An arginine stands in a loop at the edge of this site, beside strands that carry leucines, valines, a tyrosine and a tryptophan. The target is a bacterial DUF3459 domain-containing protein, possibly just one domain of it, and the binder is a nanobody. All structures and binding outcomes described here are computed, not measured.

Target sequence: MYRLHQELIGLRRRHRWLHRARTEAVHVANEQLVYRSAGDGGRLLVALNLADAPARVPAPGAGELLAGAATVGGGSAQLPPHGWAVLAG

Starting nanobody: QVQLQESGGGSVQAGGSLRLSCVASGSTSNILEEDWYRQAPGKQRELVAGIILGVVAIYGDFVKGRFTISRDNAKNTVYLQMDSLKPEDTAVYYCAALTLERGRPLATYWGHGTQVTVSS

Predicted structure:
């Protein structure tokens, strides 16, 4: 493994973000994050609520709750305080 | 920031097994997803496996059940168990971590890679 200067590391990071084009931000707010992770095996939504209160976040195309806790409906997900969920979609 | 160190690479005959490890240090509570990628000479880097929030595993199509990703949260270590290895699996394997830092875009940190060589 080669220790390249910070410029080459930065270029690799930019290219790797493009290689992670299967990871898209759906919603970014001060205490909320929703991103989509897509691989050859399908698509997932990952939703996080960092607040002390429940939150409703966008979850377009979300289906089955795979992990965590959420009530899914109407293109959104209701998350408990400090909650997170991984959803099919 | 997160630092990642891979280990466990080496040489094995076809049909054999290896277990790769990736130890994370630094701001590890900011990690959303940890992935293994591989790159063979002359090829583009490709996703092998990922684990989201330490819980949900994803795999590249070529894996076909031969590899398993897992996480030991107490050790901040991600493992890639590789079984039924084929010469086509010969590559440098990289660990990557997708992180969320407050007020910043999502960022990916990479390890230095570990060589896996599978002989006929």
């Amino acid at each position: 493994m080669y220790r390249l200067h910070q410029e080459l590391i930065g270029l690799r990071r930019r290219h790797r973000w493009l290689h992670r084009a299967r990871t898209e931000a759906v919603h970014v707010a001060n205490e909320q994050l929703v991103y989509r992770s897509a691989g050859d095996g399908g698509r997932l939504l990952v939703a996080l609520n960092l607040a002390d209160a429940p939150a409703r976040v966008p979850a377009p195309g979300a289906g089955e709750l795979l992990a965590g806790a959420a009530t899914v409906g109407g293109g959104s997900a209701q998350l408990p305080p400090h909650g997170w969920a991984v959803l099919a979609g | 920031q997160v630092q990642l160190q891979e280990s466990g690479g080496g040489s094995v005959q076809a049909g054999g097994s290896l277990r790769l490890s990736c130890v994370a240090s630094g701001s590890t509570s900011n990690i959303l997803e940890e992935d293994w990628y591989r790159q063979a000479p002359g090829k583009q880097r490709e996703l092998v496996a990922g684990i989201i929030l330490g819980v949900v595993a994803i795999y590249g199509d070529f894996v076909k059940g031969r590899f398993t990703i897992s996480r030991d949260n107490a050790k901040n270590t991600v493992y890639l168990q590789m079984d039924s290895l084929k010469p086509e699996d010969t590559a440098v394997y990289y660990c990557a971590a997708l992180t969320l830092e407050r007020g910043r875009p999502l960022a990916t940190y990479w390890g230095h890679g570990t060589q896996v060589t599978v002989s006929s």

Residues are numbered sequentially along each chain, not by an antibody scheme. Mutations are always in the binder, and each round is made from and compared with the reference, the best design up to that point.

## Round 1: V56->Y

V56, in CDR2, packs against target V86. Replacing it with tyrosine is predicted to be beneficial, and the variant becomes the reference. Y56 keeps that contact and reaches target L66 and A67, so the larger ring probably buries more nonpolar surface. The pose also shifts: binder L32 trades target L48 for L33, binder E33 hydrogen-bonds to target S37, and binder L98 meets target T23.

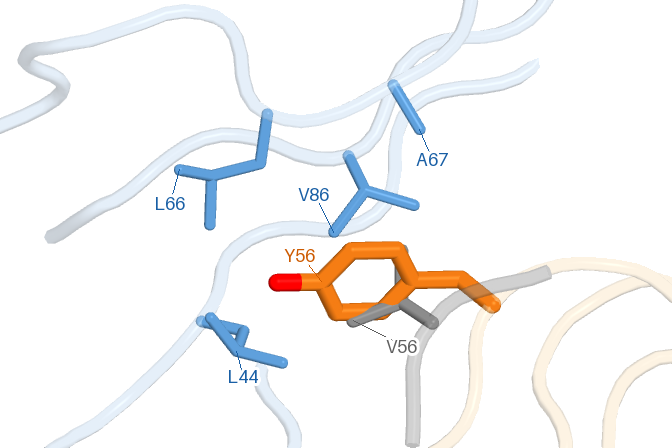
V56->Y with target L44, L66, A67 and V86; in the close-ups, old side chains are gray, new ones orange and target residues blue. Each close-up shows one of several predicted models, with close polar atoms joined by dashes; the discussion ignores those that don't recur across predictions.

## Round 2: Y56->P and L98->I

Y56 covers target L66, A67 and V86, while L98 in CDR3 lies against target R20, T23 and Y35. The double mutant is predicted to bind far worse and is discarded. It has no reliable pose. Proline removes the ring and constrains the backbone, and isoleucine branches closer to the main chain, so either could be responsible.

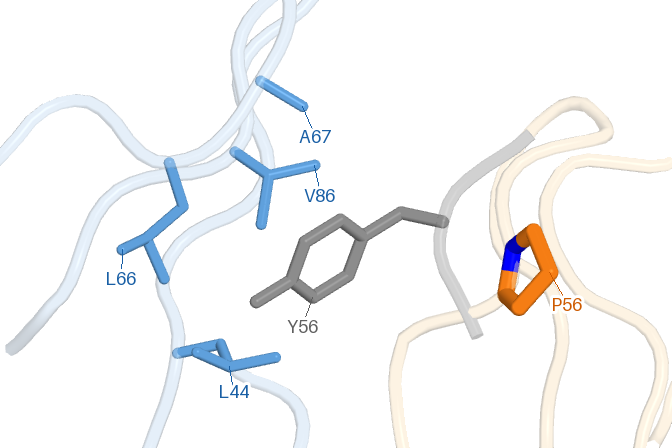
Y56->P, laid onto the earlier pose, with target L44, L66, A67 and V86.

## Round 3: R102->H

R102, in CDR3, makes no persistent contact with the target. Histidine is predicted to be neutral, and the reference stands. H102 also finds no lasting partner, which probably explains the indifference in this pose.

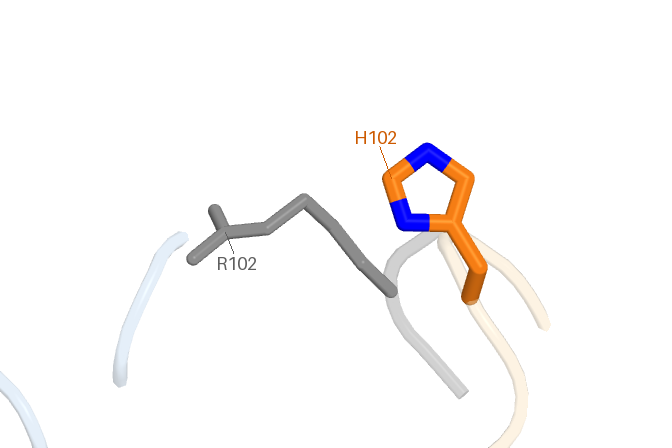
R102->H, with the old binder laid onto the new pose and no target residue near enough to draw.

## Round 4: I52->Y and L53->M

In CDR2, I52 touches target V46, and L53 touches target V46, L48 and W84. Together the mutations are predicted to be beneficial, and both are kept. Y52 packs against target S37, L44 and V46 and hydrogen-bonds to R22 and S37, while M53 retains target V46 and W84. In the shifted pose, binder L106 gains target L11, and the new contacts that binder L32 and E33 made in round 1 disappear. Tyrosine appears to suit a boundary between nonpolar and polar surface, although this round cannot divide the credit.

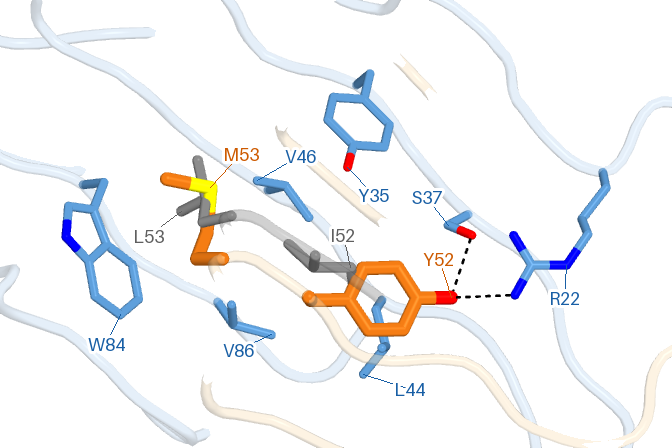
I52->Y and L53->M with target R22, Y35, S37, L44, V46, W84 and V86.

## Round 5: L100->N and L106->V

Both positions lie in CDR3, where L100 grazes target L50 and L106 packs against target L11 and L33. The change is predicted to be strongly deleterious and is dropped. No dependable pose emerges. Making one leucine polar and shortening the other may weaken the loop's hydrophobic contact, but their effects are not separated.

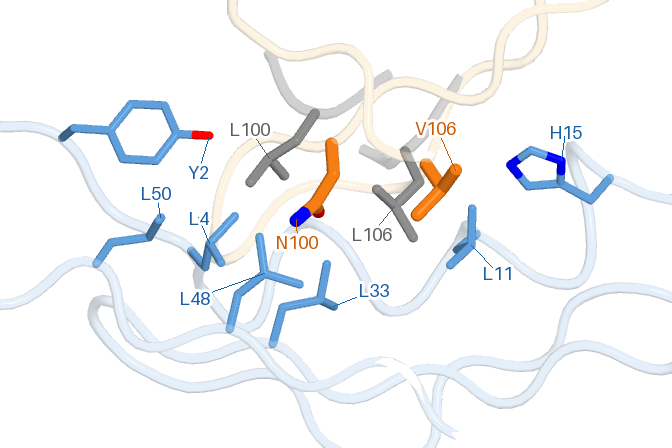
L100->N and L106->V, laid onto the earlier pose, with target Y2, L4, L11, H15, L33, L48 and L50.

## Round 6: Y52->F

Y52 hydrogen-bonds to target R22 and S37 and packs against S37, L44 and V46. With phenylalanine, predicted binding is far worse, so tyrosine stays. F52 preserves all the packing but forms neither hydrogen bond. Because the two residues differ only by a hydroxyl, the comparison points to that group as the critical one.

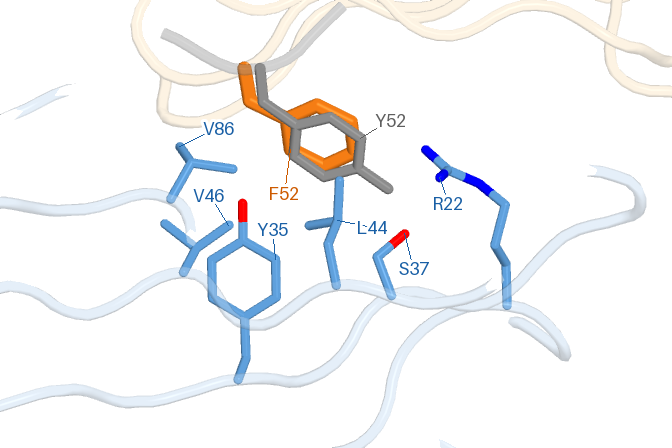
Y52->F with target R22, Y35, S37, L44, V46 and V86.

## Round 7: Y52->H

Histidine replaces the same tyrosine, the partner of target R22 and S37. This variant is also predicted to bind far worse and is set aside. H52 hydrogen-bonds to target Y35 instead and packs against Y35, L44 and V46. The binder moves, losing the contact between its L32 and target Y35 and gaining others, including a salt bridge from its R102 to target E31. These apparently cannot compensate for a ring too short to make tyrosine's bonds.

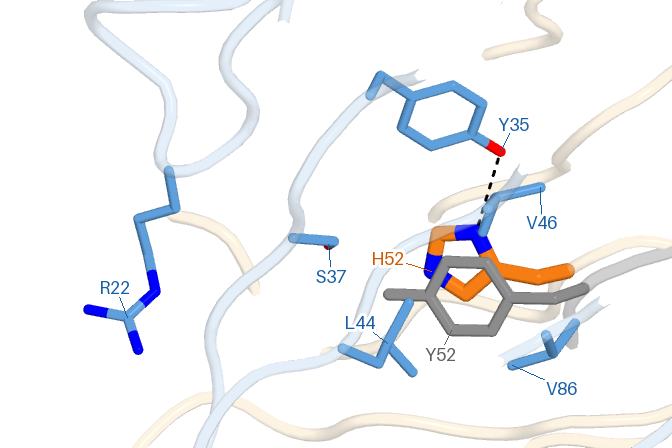
Y52->H with target R22, Y35, S37, L44, V46 and V86.

## Round 8: T108->Q

T108, in CDR3, forms a hydrogen bond with target H15. Glutamine is predicted to be beneficial and enters the reference. The pose shifts, yet Q108 has no stable contact with the target, so the contacts do not explain the gain.

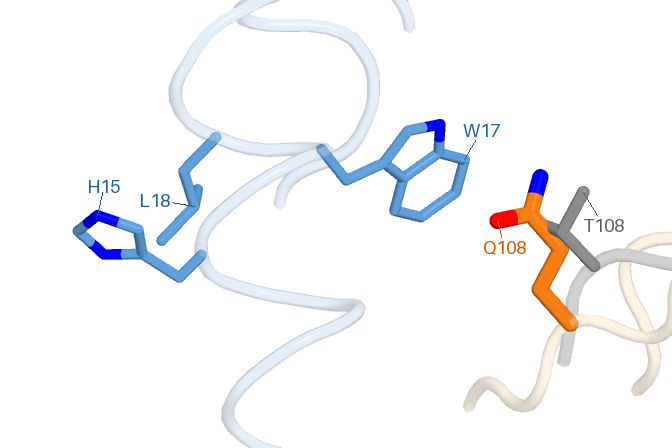
T108->Q with target H15, W17 and L18.

## Round 9: D35->S and P105->L

D35 in CDR1 forms a salt bridge with target R22, and P105 in CDR3 rests on target V28. Predicted binding falls steeply, and neither mutation is retained. The variant cannot be placed with confidence. Serine removes a charge that complements the arginine, while leucine may loosen the loop that proline shaped; either or both could matter.

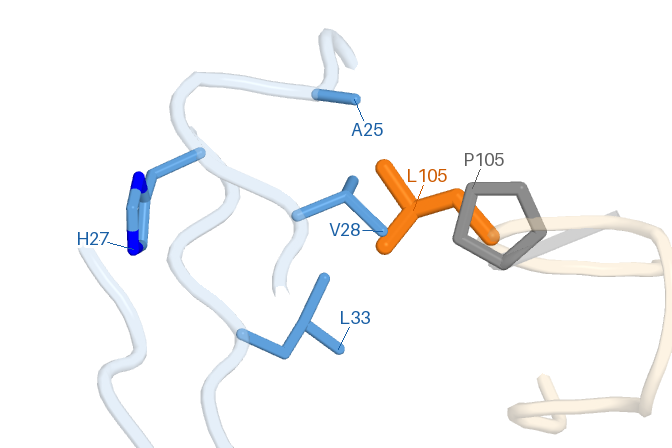
P105->L, laid onto the earlier pose, with target A25, H27, V28 and L33.

## Round 10: Y56->S

Y56 now spans target L44, L66, A67 and V86. Serine is predicted to be strongly deleterious, leaving the reference unchanged. No convincing pose is found. Serine offers a hydroxyl without a ring, which suggests, as round 1 does, that this patch rewards nonpolar bulk.

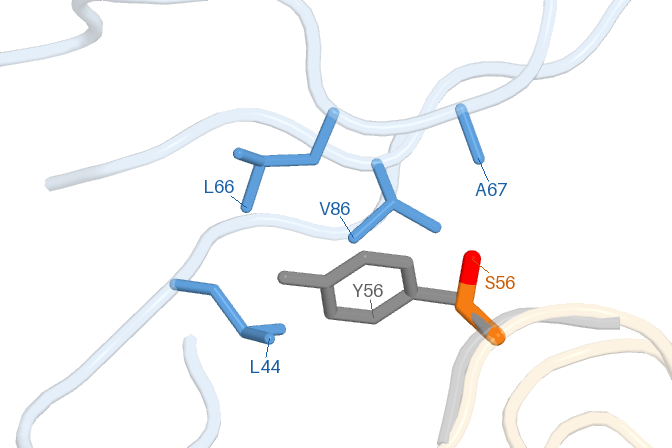
Y56->S, laid onto the earlier pose, with target L44, L66, A67 and V86.

## Round 11: L32->F and I58->L

L32 in CDR1 packs against target Y35, and I58 in CDR2 only brushes target R22 and L44. The pair is predicted to bind worse and is not carried forward. Packing expands, with F32 on target L33, Y35 and L48, and L58 on target S37, A38, G39 and L44. However, the pose shifts, and binder E33, D35 and Y52 all lose their bonds to target R22, with E33 turning to target R20. Losing this network probably outweighs the added packing, though neither mutation can be singled out.

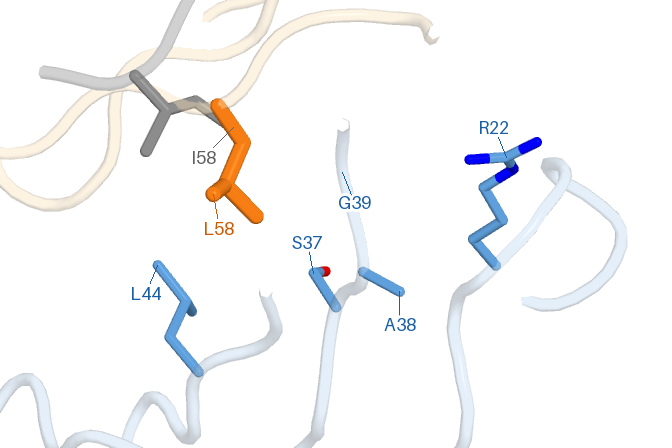
I58->L with target R22, S37, A38, G39 and L44.

## Round 12: Y52->K

Lysine takes the place of the tyrosine that links target R22 and S37 with L44 and V46. The predicted effect is severely deleterious, and Y52 remains. The variant lacks a reliable pose, plausibly because it removes the ring and brings a positive charge near the arginine.

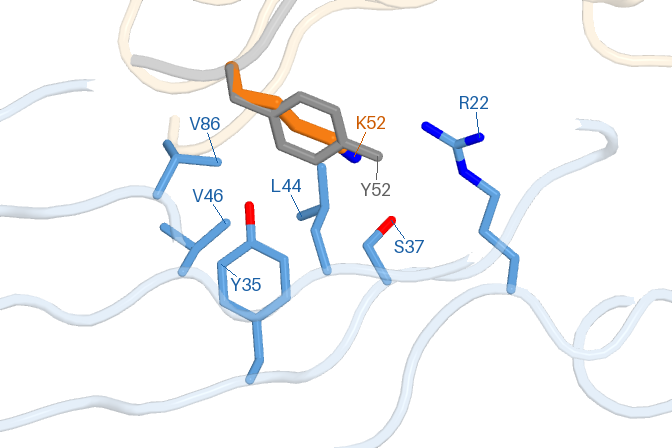
Y52->K, laid onto the earlier pose, with target R22, Y35, S37, L44, V46 and V86.

## Round 13: E33->D

E33, in CDR1, makes a salt bridge with target R22 and a hydrogen bond with target Y35. Aspartate is predicted to bind far worse, so glutamate is retained. In a shifted pose, D33 keeps the hydrogen bond but loses the salt bridge. The charge is unchanged, but a side chain one methylene shorter seems unable to serve both partners.

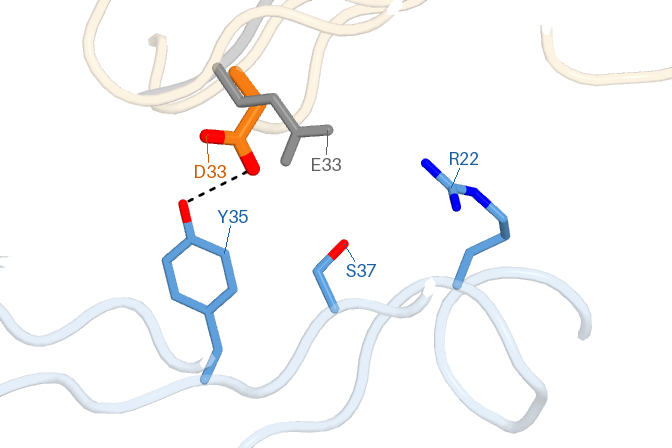
E33->D with target R22, Y35 and S37.

## Round 14: Y52->L

Here leucine replaces Y52, which bonds to target R22 and S37 while lying over L44 and V46. A large loss of binding is predicted, and the reference holds. The pose moves, and L52 touches only target V86. As with phenylalanine, hydrophobicity alone appears to be no substitute for the hydrogen bonds.

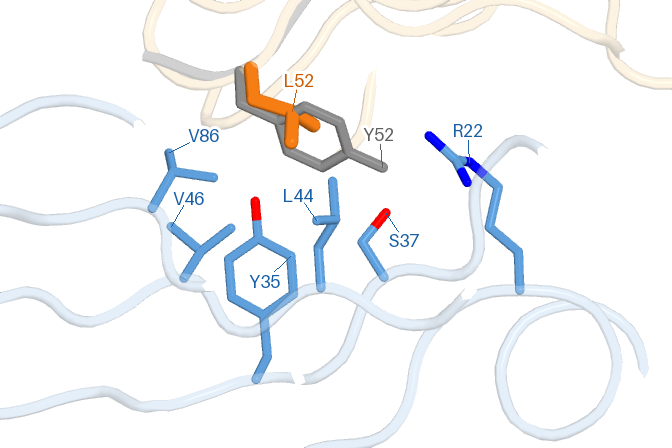
Y52->L with target R22, Y35, S37, L44, V46 and V86.

## Round 15: L100->Y

L100 makes only glancing contact with target L33 and L50. Tyrosine is predicted to bind better and becomes part of the reference. Y100 packs against target L33, L48 and L50 and hydrogen-bonds to the backbone of target A29, probably filling space that leucine left open. As the pose adjusts, binder R102 gains a salt bridge with target E31, although binder D61 comes close to the like-charged target D40.

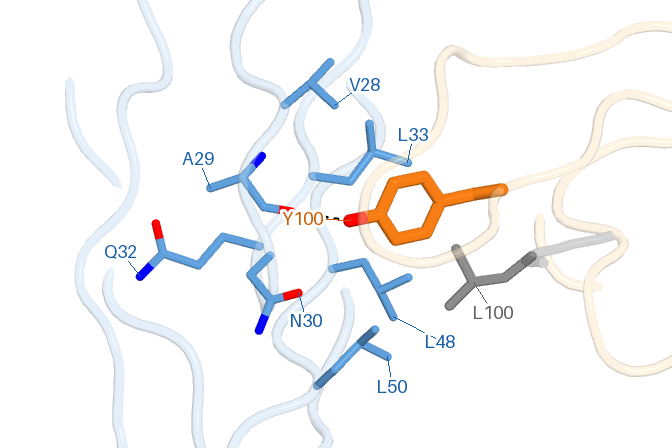
L100->Y with target V28, A29, N30, Q32, L33, L48 and L50.

## Round 16: Y52->E

Glutamate is substituted for Y52, beside target R22, S37, L44 and V46. The mutation is predicted to be strongly deleterious and is rejected. No trustworthy pose results. Although a carboxylate could in principle pair with the arginine, it probably sits poorly against the nonpolar residues and may repel binder E33 and D35.

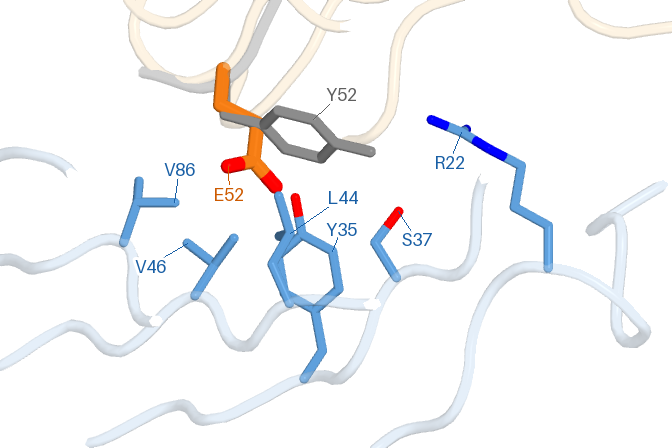
Y52->E, laid onto the earlier pose, with target R22, Y35, S37, L44, V46 and V86.

## Round 17: Q108->T

Q108 has no lasting target contact, and this mutation restores the starting residue. The reversion is predicted to bind worse, so glutamine stays. The pose shifts and T108 merely grazes target R20. The result agrees with round 8, and again the contacts offer no explanation.

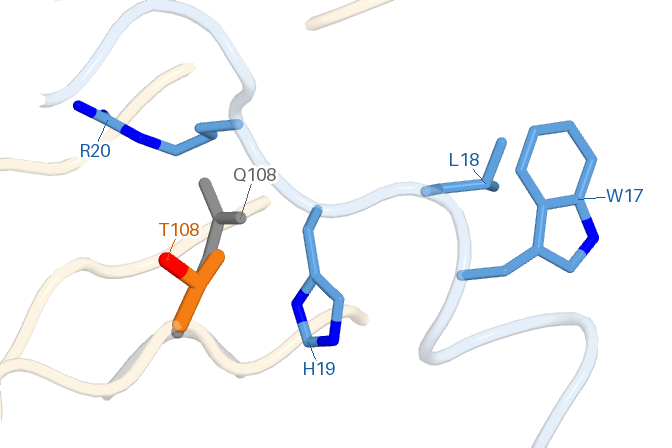
Q108->T with target W17, L18, H19 and R20.

## What the predictions favor

The best design is that of round 15, which carries I52->Y, L53->M, V56->Y, L100->Y and T108->Q. It has a confidently modelled interface and is predicted to bind far better than the starting nanobody.

Final nanobody: QVQLQESGGGSVQAGGSLRLSCVASGSTSNILEEDWYRQAPGKQRELVAGIYMGVYAIYGDFVKGRFTISRDNAKNTVYLQMDSLKPEDTAVYYCAALTYERGRPLAQYWGHGTQVTVSS

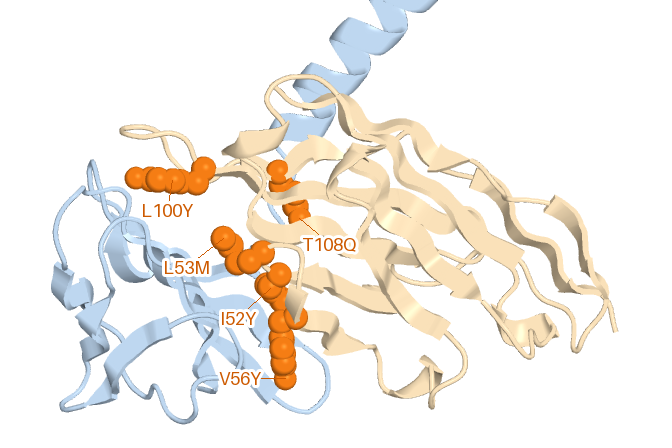
The final complex, with the target pale blue, the binder pale orange and side chains that differ from the start as orange spheres.

The predictions favor a binder that surrounds target R22. Binder E33 and D35 supply salt bridges, Y52 and framework Y37 supply hydrogen bonds, and framework L47 packs against it. Position 33 appears to need the length of glutamate, and position 52 both the ring and the hydroxyl of tyrosine.

Around this polar center, the predictions favor large nonpolar or aromatic side chains. Binder Y56 covers target L44, L66 and V86, binder M53 and V55 meet target W84, and binder L32, L98 and L106 gather on target Y35. Binder Y100 combines packing on the target's leucines with a backbone hydrogen bond. Glutamine is preferred to threonine at binder position 108, for reasons that remain unclear.

The changes to avoid, on these predictions, are replacing binder Y52, shortening E33, putting a small polar residue at position 56, and adding packing at the expense of the bonds to target R22.